User: The target is an anti-anti-sigma factor from Thermomonospora, possibly just one domain of it.

Target sequence: MSELPDFDDGSLRIERTVRPFGLSLAGEIDDLTYPALVSALDRLAAEPEYGDLHLDLSRVGFCDLAGLRAMVGLAERLEAGRRVVLHAPAPPLRTVLHVVGWDDVRGLVVEG

Starting antibody Fv: VH: QVQLQQSGPELVKPGASVKISCKASGYTFTNGQISWVKQRPGEGPEWIGRIFPWNGNTSSTGKFKDKATLTADKSSNTAYIHLSSLTSEDSAVYFCARDSSSSGFGYWGQGTTLTVSS VL: DIQMTQSPASLSASVGEAVTITCRLSENTGNLVAWYQQKQGKSPQLLVYRASRLAEGVPSRFSGSGSGTQFSLKINSLQPEDFGTYYCQHYGLDSSTFGGGTKLEIK

Advisor: All structures and outcomes here are computed predictions, with no experimental measurement behind them.

User: I number each chain sequentially, marking heavy and light with H: and L: and leaving target residues unprefixed. The first step is L:D94K, in CDR-L3, where L:Asp94 forms a salt bridge with Arg13 on a target strand. What happens?

Advisor: The edit is predicted to diminish binding. The variant has no reliable placement on the target, probably because lysine puts a positive charge beside Arg13, turning attraction into repulsion.

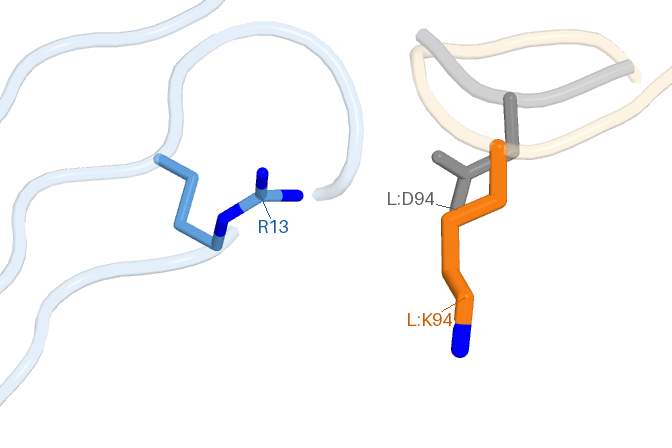
L:D94K beside Arg13, with the old side chain gray, the new one orange and target residues blue. Only one of the repeated predictions is pictured each time, with dashes for its possible hydrogen bonds; the text follows the consensus of the predictions, so the two can differ.

User: What about H:S102L in CDR-H3? H:Ser102 rests against Glu28 and hydrogen bonds to Asp30.

Advisor: The modelled interface deteriorates, and the binding position becomes uncertain. Leucine may be too large to sit comfortably against this acidic loop.

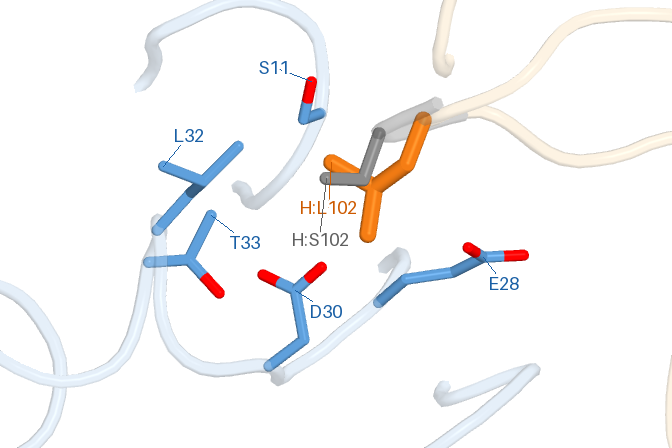
H:S102L with Ser11, Glu28, Asp30, Leu32 and Thr33.

User: In the same CDR, H:Ser100 hydrogen bonds to Glu28. How does H:S100D fare?

Advisor: It is predicted to diminish binding sharply. No dependable complex emerges. Serine can donate a hydrogen bond to the glutamate, whereas aspartate likely confronts it with another negative charge.

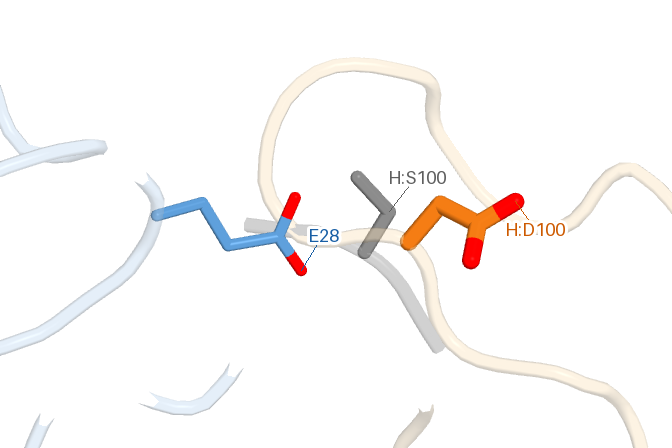
H:S100D laid onto the parent's pose, near Glu28.

User: Next is L:L93P. In CDR-L3, L:Leu93 makes a backbone-to-backbone hydrogen bond with Gly10 and lies against Gly10, Arg13, Ala26 and Gly27.

Advisor: The modelled interface deteriorates greatly, leaving the docking unresolved. Proline lacks a backbone NH, restricts the loop and has less reach than leucine, so both the hydrogen bond and the packing may suffer.

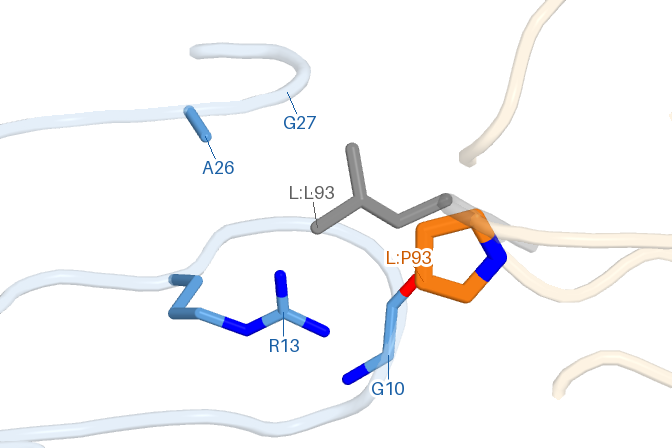
L:L93P laid onto the parent's pose, with Gly10, Arg13, Ala26 and Gly27.

User: And L:R50I + L:G92R? L:Arg50 in CDR-L2 hydrogen bonds to Ser11 and contacts Leu32, while L:Gly92 in CDR-L3 only grazes Gly10.

Advisor: Together they are predicted to diminish binding severely. The contacts can't be read with confidence. Isoleucine cannot supply the side-chain hydrogen bond, and arginine may crowd the space near Gly10, but either edit could be responsible.

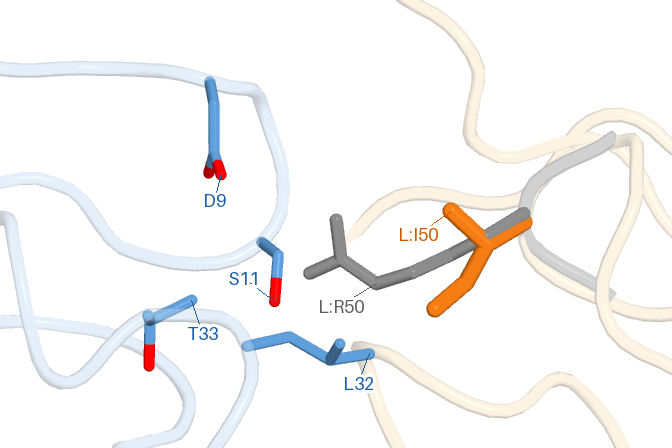
L:R50I laid onto the parent's pose, with Asp9, Ser11, Leu32 and Thr33.

User: Now take H:W54F + H:S102R. H:Trp54 in CDR-H2 covers Ser58, Ala90 and Pro91, and H:Ser102 meets Glu28 and Asp30.

Advisor: This pair makes the modelled interface deteriorate badly, with no trustworthy arrangement of the partners. Phenylalanine offers less surface than tryptophan, and arginine may be too long despite its complementary charge. Their effects can't be separated.

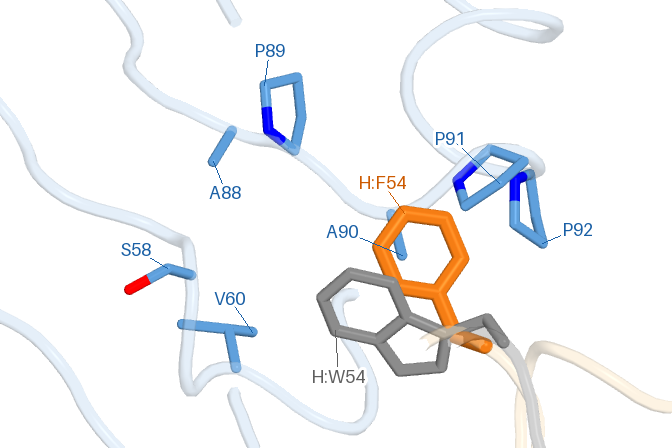
H:W54F laid onto the parent's pose, near Ser58, Val60, Ala90 and Pro91.

User: What does H:S102V do to that serine's contacts with Glu28 and Asp30?

Advisor: Predicted binding is essentially unchanged, and the parent sequence stays. H:Val102 leans on Asp30 without a hydrogen bond, while L:Leu32 loses touch with Ser11. Set beside the leucine result, this suggests that compactness matters more here than the hydroxyl.

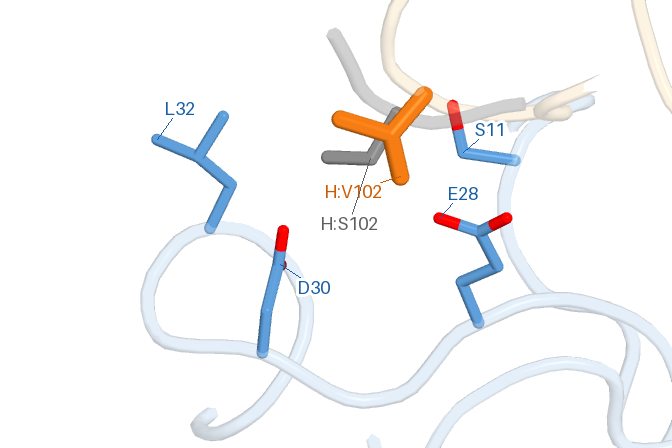
H:S102V with Ser11, Glu28, Asp30 and Leu32.

User: How about L:L93F, at the leucine that bonds to Gly10's backbone and reaches Arg13, Ala26 and Gly27?

Advisor: Phenylalanine is predicted to diminish binding. Its placement is doubtful, but a flat, rigid ring probably fits this patch less well than branched leucine, although both are hydrophobic.

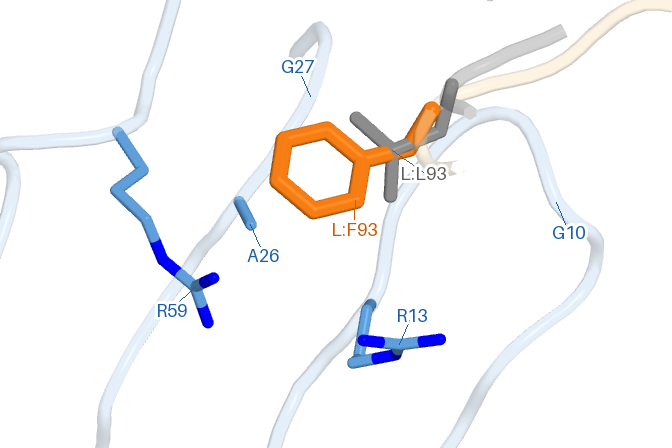
L:L93F with Gly10, Arg13, Ala26, Gly27 and Arg59.

User: Consider H:G32T + H:S100Y. H:Gly32 in CDR-H1 has a backbone hydrogen bond with Gly61's backbone, and H:Ser100 bonds to Glu28.

Advisor: The modelled interface deteriorates steeply, and the antibody finds no settled position. Tyrosine carries its hydroxyl much farther out than serine, and threonine's branching could strain CDR-H1, though neither is tested alone.

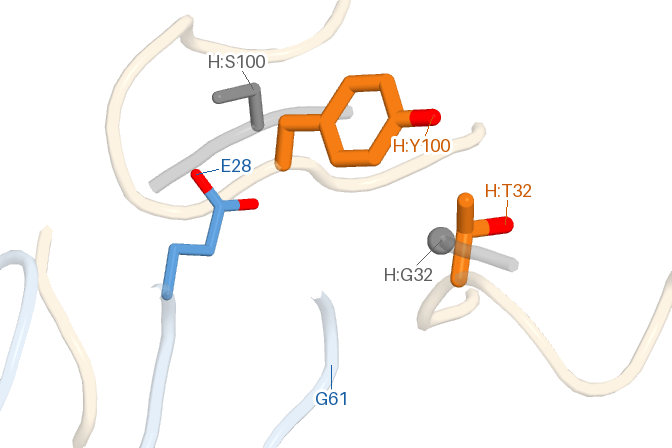
H:G32T + H:S100Y with Glu28 and Gly61.

User: And H:S102H, replacing the serine beside Glu28 and Asp30?

Advisor: Histidine is predicted to diminish binding heavily, with no credible bound structure. It can form hydrogen bonds, so its bulk is the likelier problem, in keeping with leucine and valine.

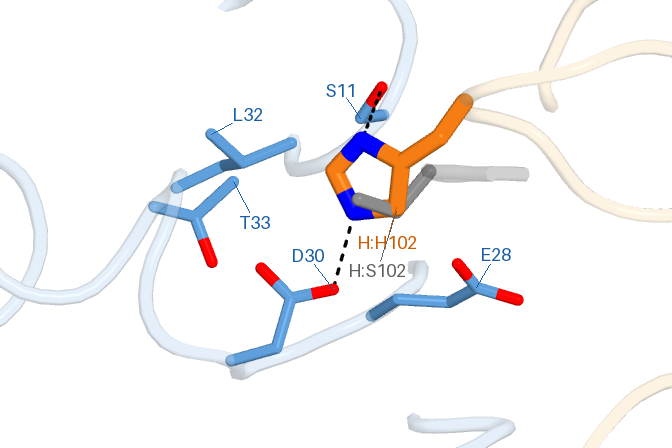
H:S102H with Ser11, Glu28, Asp30, Leu32 and Thr33.

User: L:Gly30 in CDR-L1 has no consistent contact with the target. What comes of L:G30N?

Advisor: It is predicted to boost binding, and this variant becomes the parent sequence. L:Asn30 settles against Asp9. A modest polar side chain plausibly suits this exposed acidic loop, adding contact where glycine offers none.

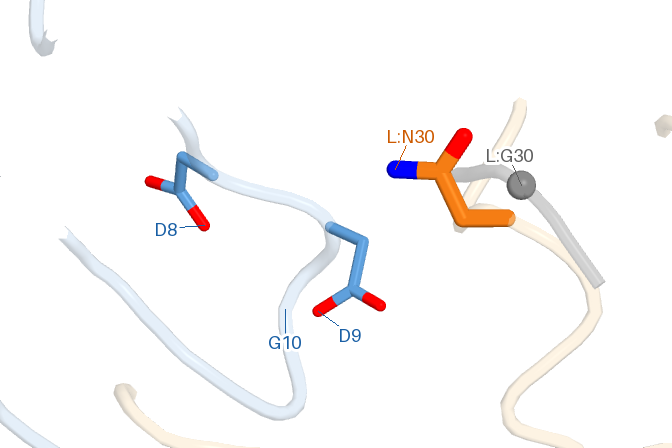
L:G30N with Asp8, Asp9 and Gly10.

User: With that carried forward, what about L:D94E, at the aspartate paired with Arg13?

Advisor: The modelled interface deteriorates. L:Glu94 keeps the salt bridge, but H:Thr30 comes away from Pro91 and H:Asn31 from Pro92. The longer side chain may shift the whole antibody, so matching the charge seems insufficient.

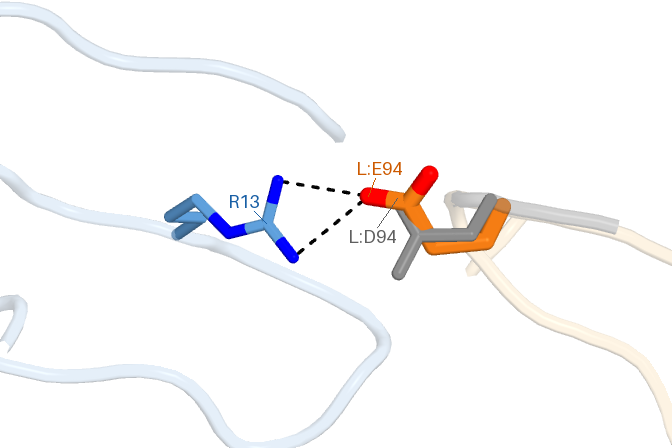
L:D94E beside Arg13.

User: Next is H:S100L, at the serine that hydrogen bonds to Glu28.

Advisor: Leucine is predicted to diminish binding greatly. The complex is too uncertain to inspect, but a larger, nonpolar group would deprive Glu28 of a partner. Every replacement tried here is consistent with a need for a small hydrogen-bond donor.

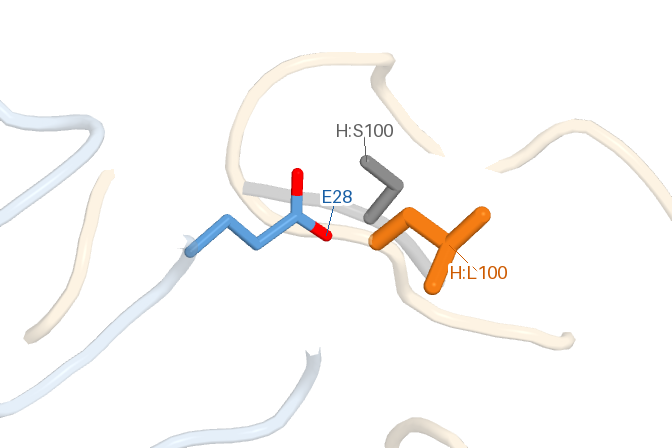
H:S100L beside Glu28.

User: Its neighbor H:Ser101 rests on Ser11, with hydrogen bonds involving each residue's backbone. How does H:S101G do?

Advisor: The modelled interface deteriorates markedly, and no clear binding mode remains. Glycine removes side-chain packing and may leave CDR-H3 too flexible.

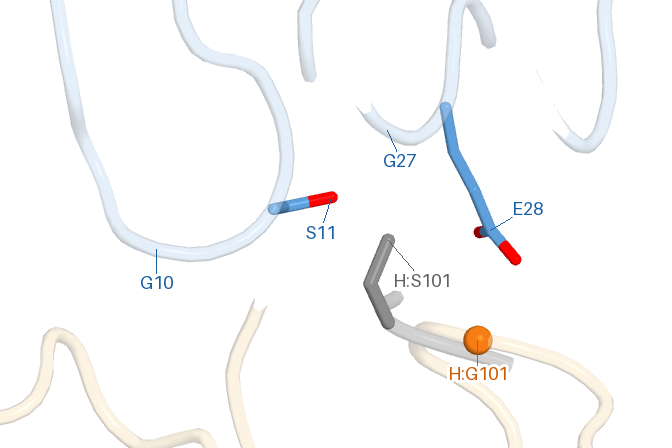
H:S101G with Gly10, Ser11, Gly27 and Glu28.

User: And H:S101H, at that same contact with Ser11?

Advisor: It is predicted to diminish binding drastically. There is no reliable geometry to examine, though the imidazole ring may be too big for the space between the Ser11 and Glu28 loops.

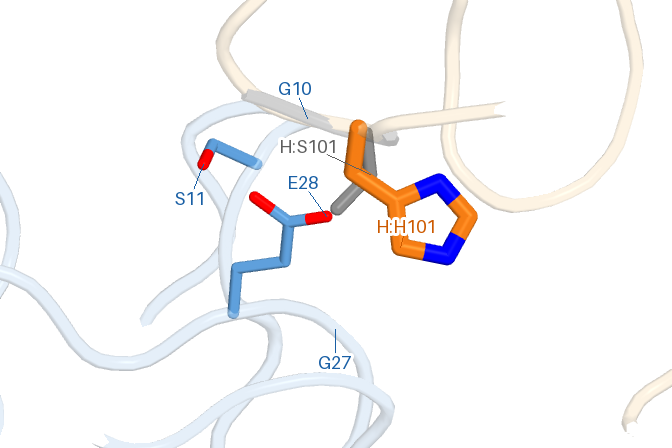
H:S101H with Gly10, Ser11, Gly27 and Glu28.

User: What about H:W54L + H:N55S in CDR-H2? In the current parent sequence, H:Trp54 lies on Ala90 and Pro91, and H:Asn55 hydrogen bonds to Ser58's backbone.

Advisor: With both edits, the modelled interface deteriorates severely and the docking is undetermined. Leucine gives up the broad aromatic face, and serine may fall short of Ser58. Both tryptophan replacements come with a second edit, so its own importance remains an inference.

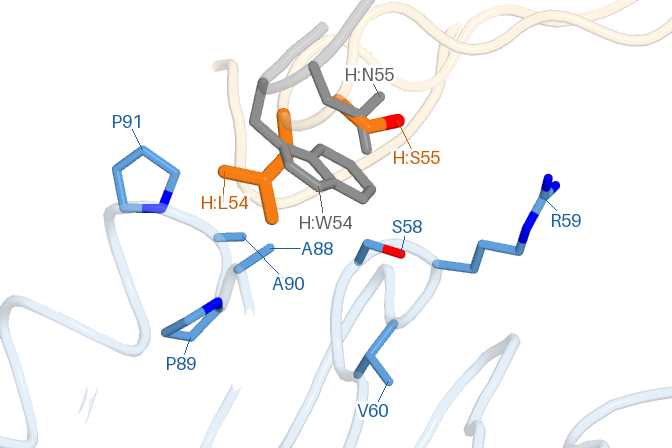
H:W54L + H:N55S laid onto the parent's pose, near Ser58, Val60, Ala90 and Pro91.

User: Now H:T30L + H:S101P. H:Thr30 in CDR-H1 touches Pro91, and H:Ser101 packs and hydrogen bonds with Ser11.

Advisor: The pair is predicted to boost binding, so both edits enter the parent sequence. H:Pro101 nestles against Gly27 and Glu28, while H:Leu30 makes no lasting contact. The serine's bonds to Ser11 go, as do the H:Gly32 bond to Gly61, the H:Ser102 bond to Asp30 and the L:Leu32 contact with Ser11.

Proline may stiffen CDR-H3 while staying compact, which would fit the glycine and histidine results. Still, the contacts alone don't explain the gain, and neither edit can take sole credit.

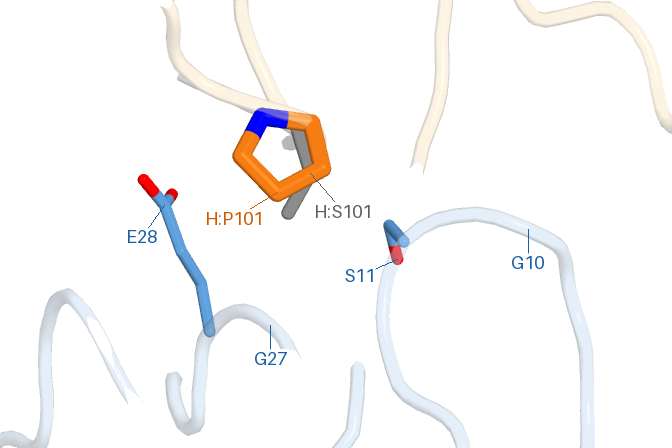
H:S101P with Gly10, Ser11, Gly27 and Glu28.

User: H:Gly32 now just brushes Gly61. What happens with H:G32R?

Advisor: The modelled interface improves greatly, making this the parent sequence. H:Arg32 forms a salt bridge with Glu28 and lies against Phe62. H:Asn31 gains a backbone-to-backbone hydrogen bond with Phe62, H:Leu30 meets Pro92, and H:Ser102 recovers its bond to Asp30. In exchange, H:Phe52 leaves Arg59 and H:Trp54 leaves Pro91.

Arginine probably suits the site because its long stem can pack on the aromatic ring while its charged tip reaches the acid. The threonine tried earlier has neither that reach nor that charge.

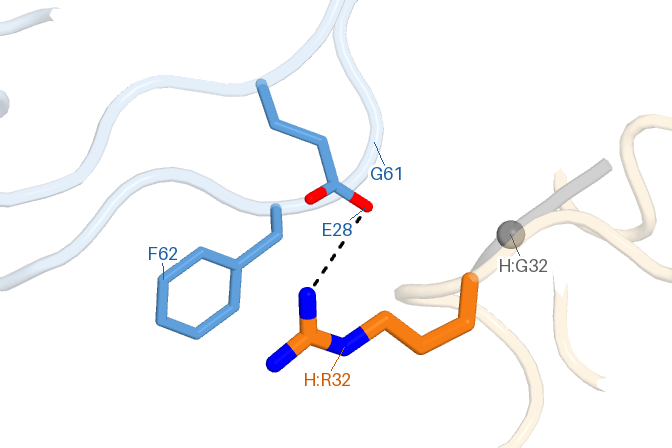
H:G32R with Glu28, Gly61 and Phe62.

User: Which design is best overall?

Advisor: It is the one carrying L:G30N + H:T30L + H:S101P + H:G32R. Its modelled interface is confidently placed and improves greatly on the starting one.

Final sequence: VH: QVQLQQSGPELVKPGASVKISCKASGYTFLNRQISWVKQRPGEGPEWIGRIFPWNGNTSSTGKFKDKATLTADKSSNTAYIHLSSLTSEDSAVYFCARDSPSSGFGYWGQGTTLTVSS VL: DIQMTQSPASLSASVGEAVTITCRLSENTNNLVAWYQQKQGKSPQLLVYRASRLAEGVPSRFSGSGSGTQFSLKINSLQPEDFGTYYCQHYGLDSSTFGGGTKLEIK

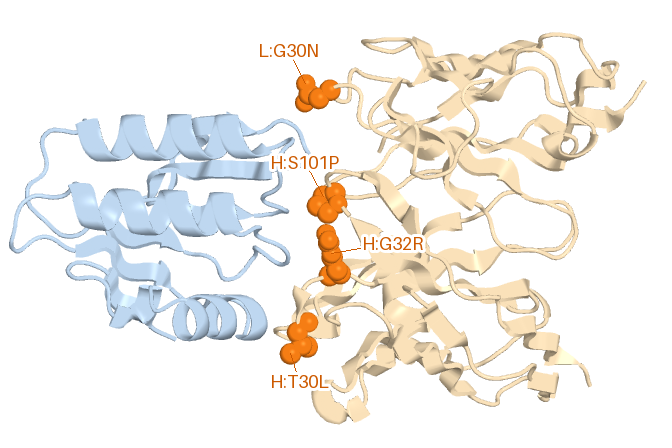
The whole final complex, with the target pale blue, the binder pale orange and side chains that differ from the start as orange spheres.

User: What does this target want from a binder?

Advisor: At the acidic loop holding Glu28 and Asp30, the predictions favor a long, positive side chain at H:32, reaching Glu28 and Phe62, alongside compact CDR-H3 residues. That means serine at H:100 to bond with Glu28, proline at H:101 (tested only together with H:Leu30), and serine at H:102, where valine is tolerated.

Along the stretch from Asp9 to Arg13, they favor asparagine at L:30, leucine at L:93 for packing and a backbone bond to Gly10, and the short acid aspartate at L:94. The best design also keeps L:Arg50 against Ser11 and Leu32, H:Trp54 and H:Asn55 at Ser58's backbone, and H:Leu30 on Pro91 and Pro92, though these are only tested in paired edits.

The predictions argue against like charges facing Arg13 or Glu28, bulky side chains at H:100 to H:102, glycine at H:101, proline or phenylalanine at L:93, and a longer acid at L:94.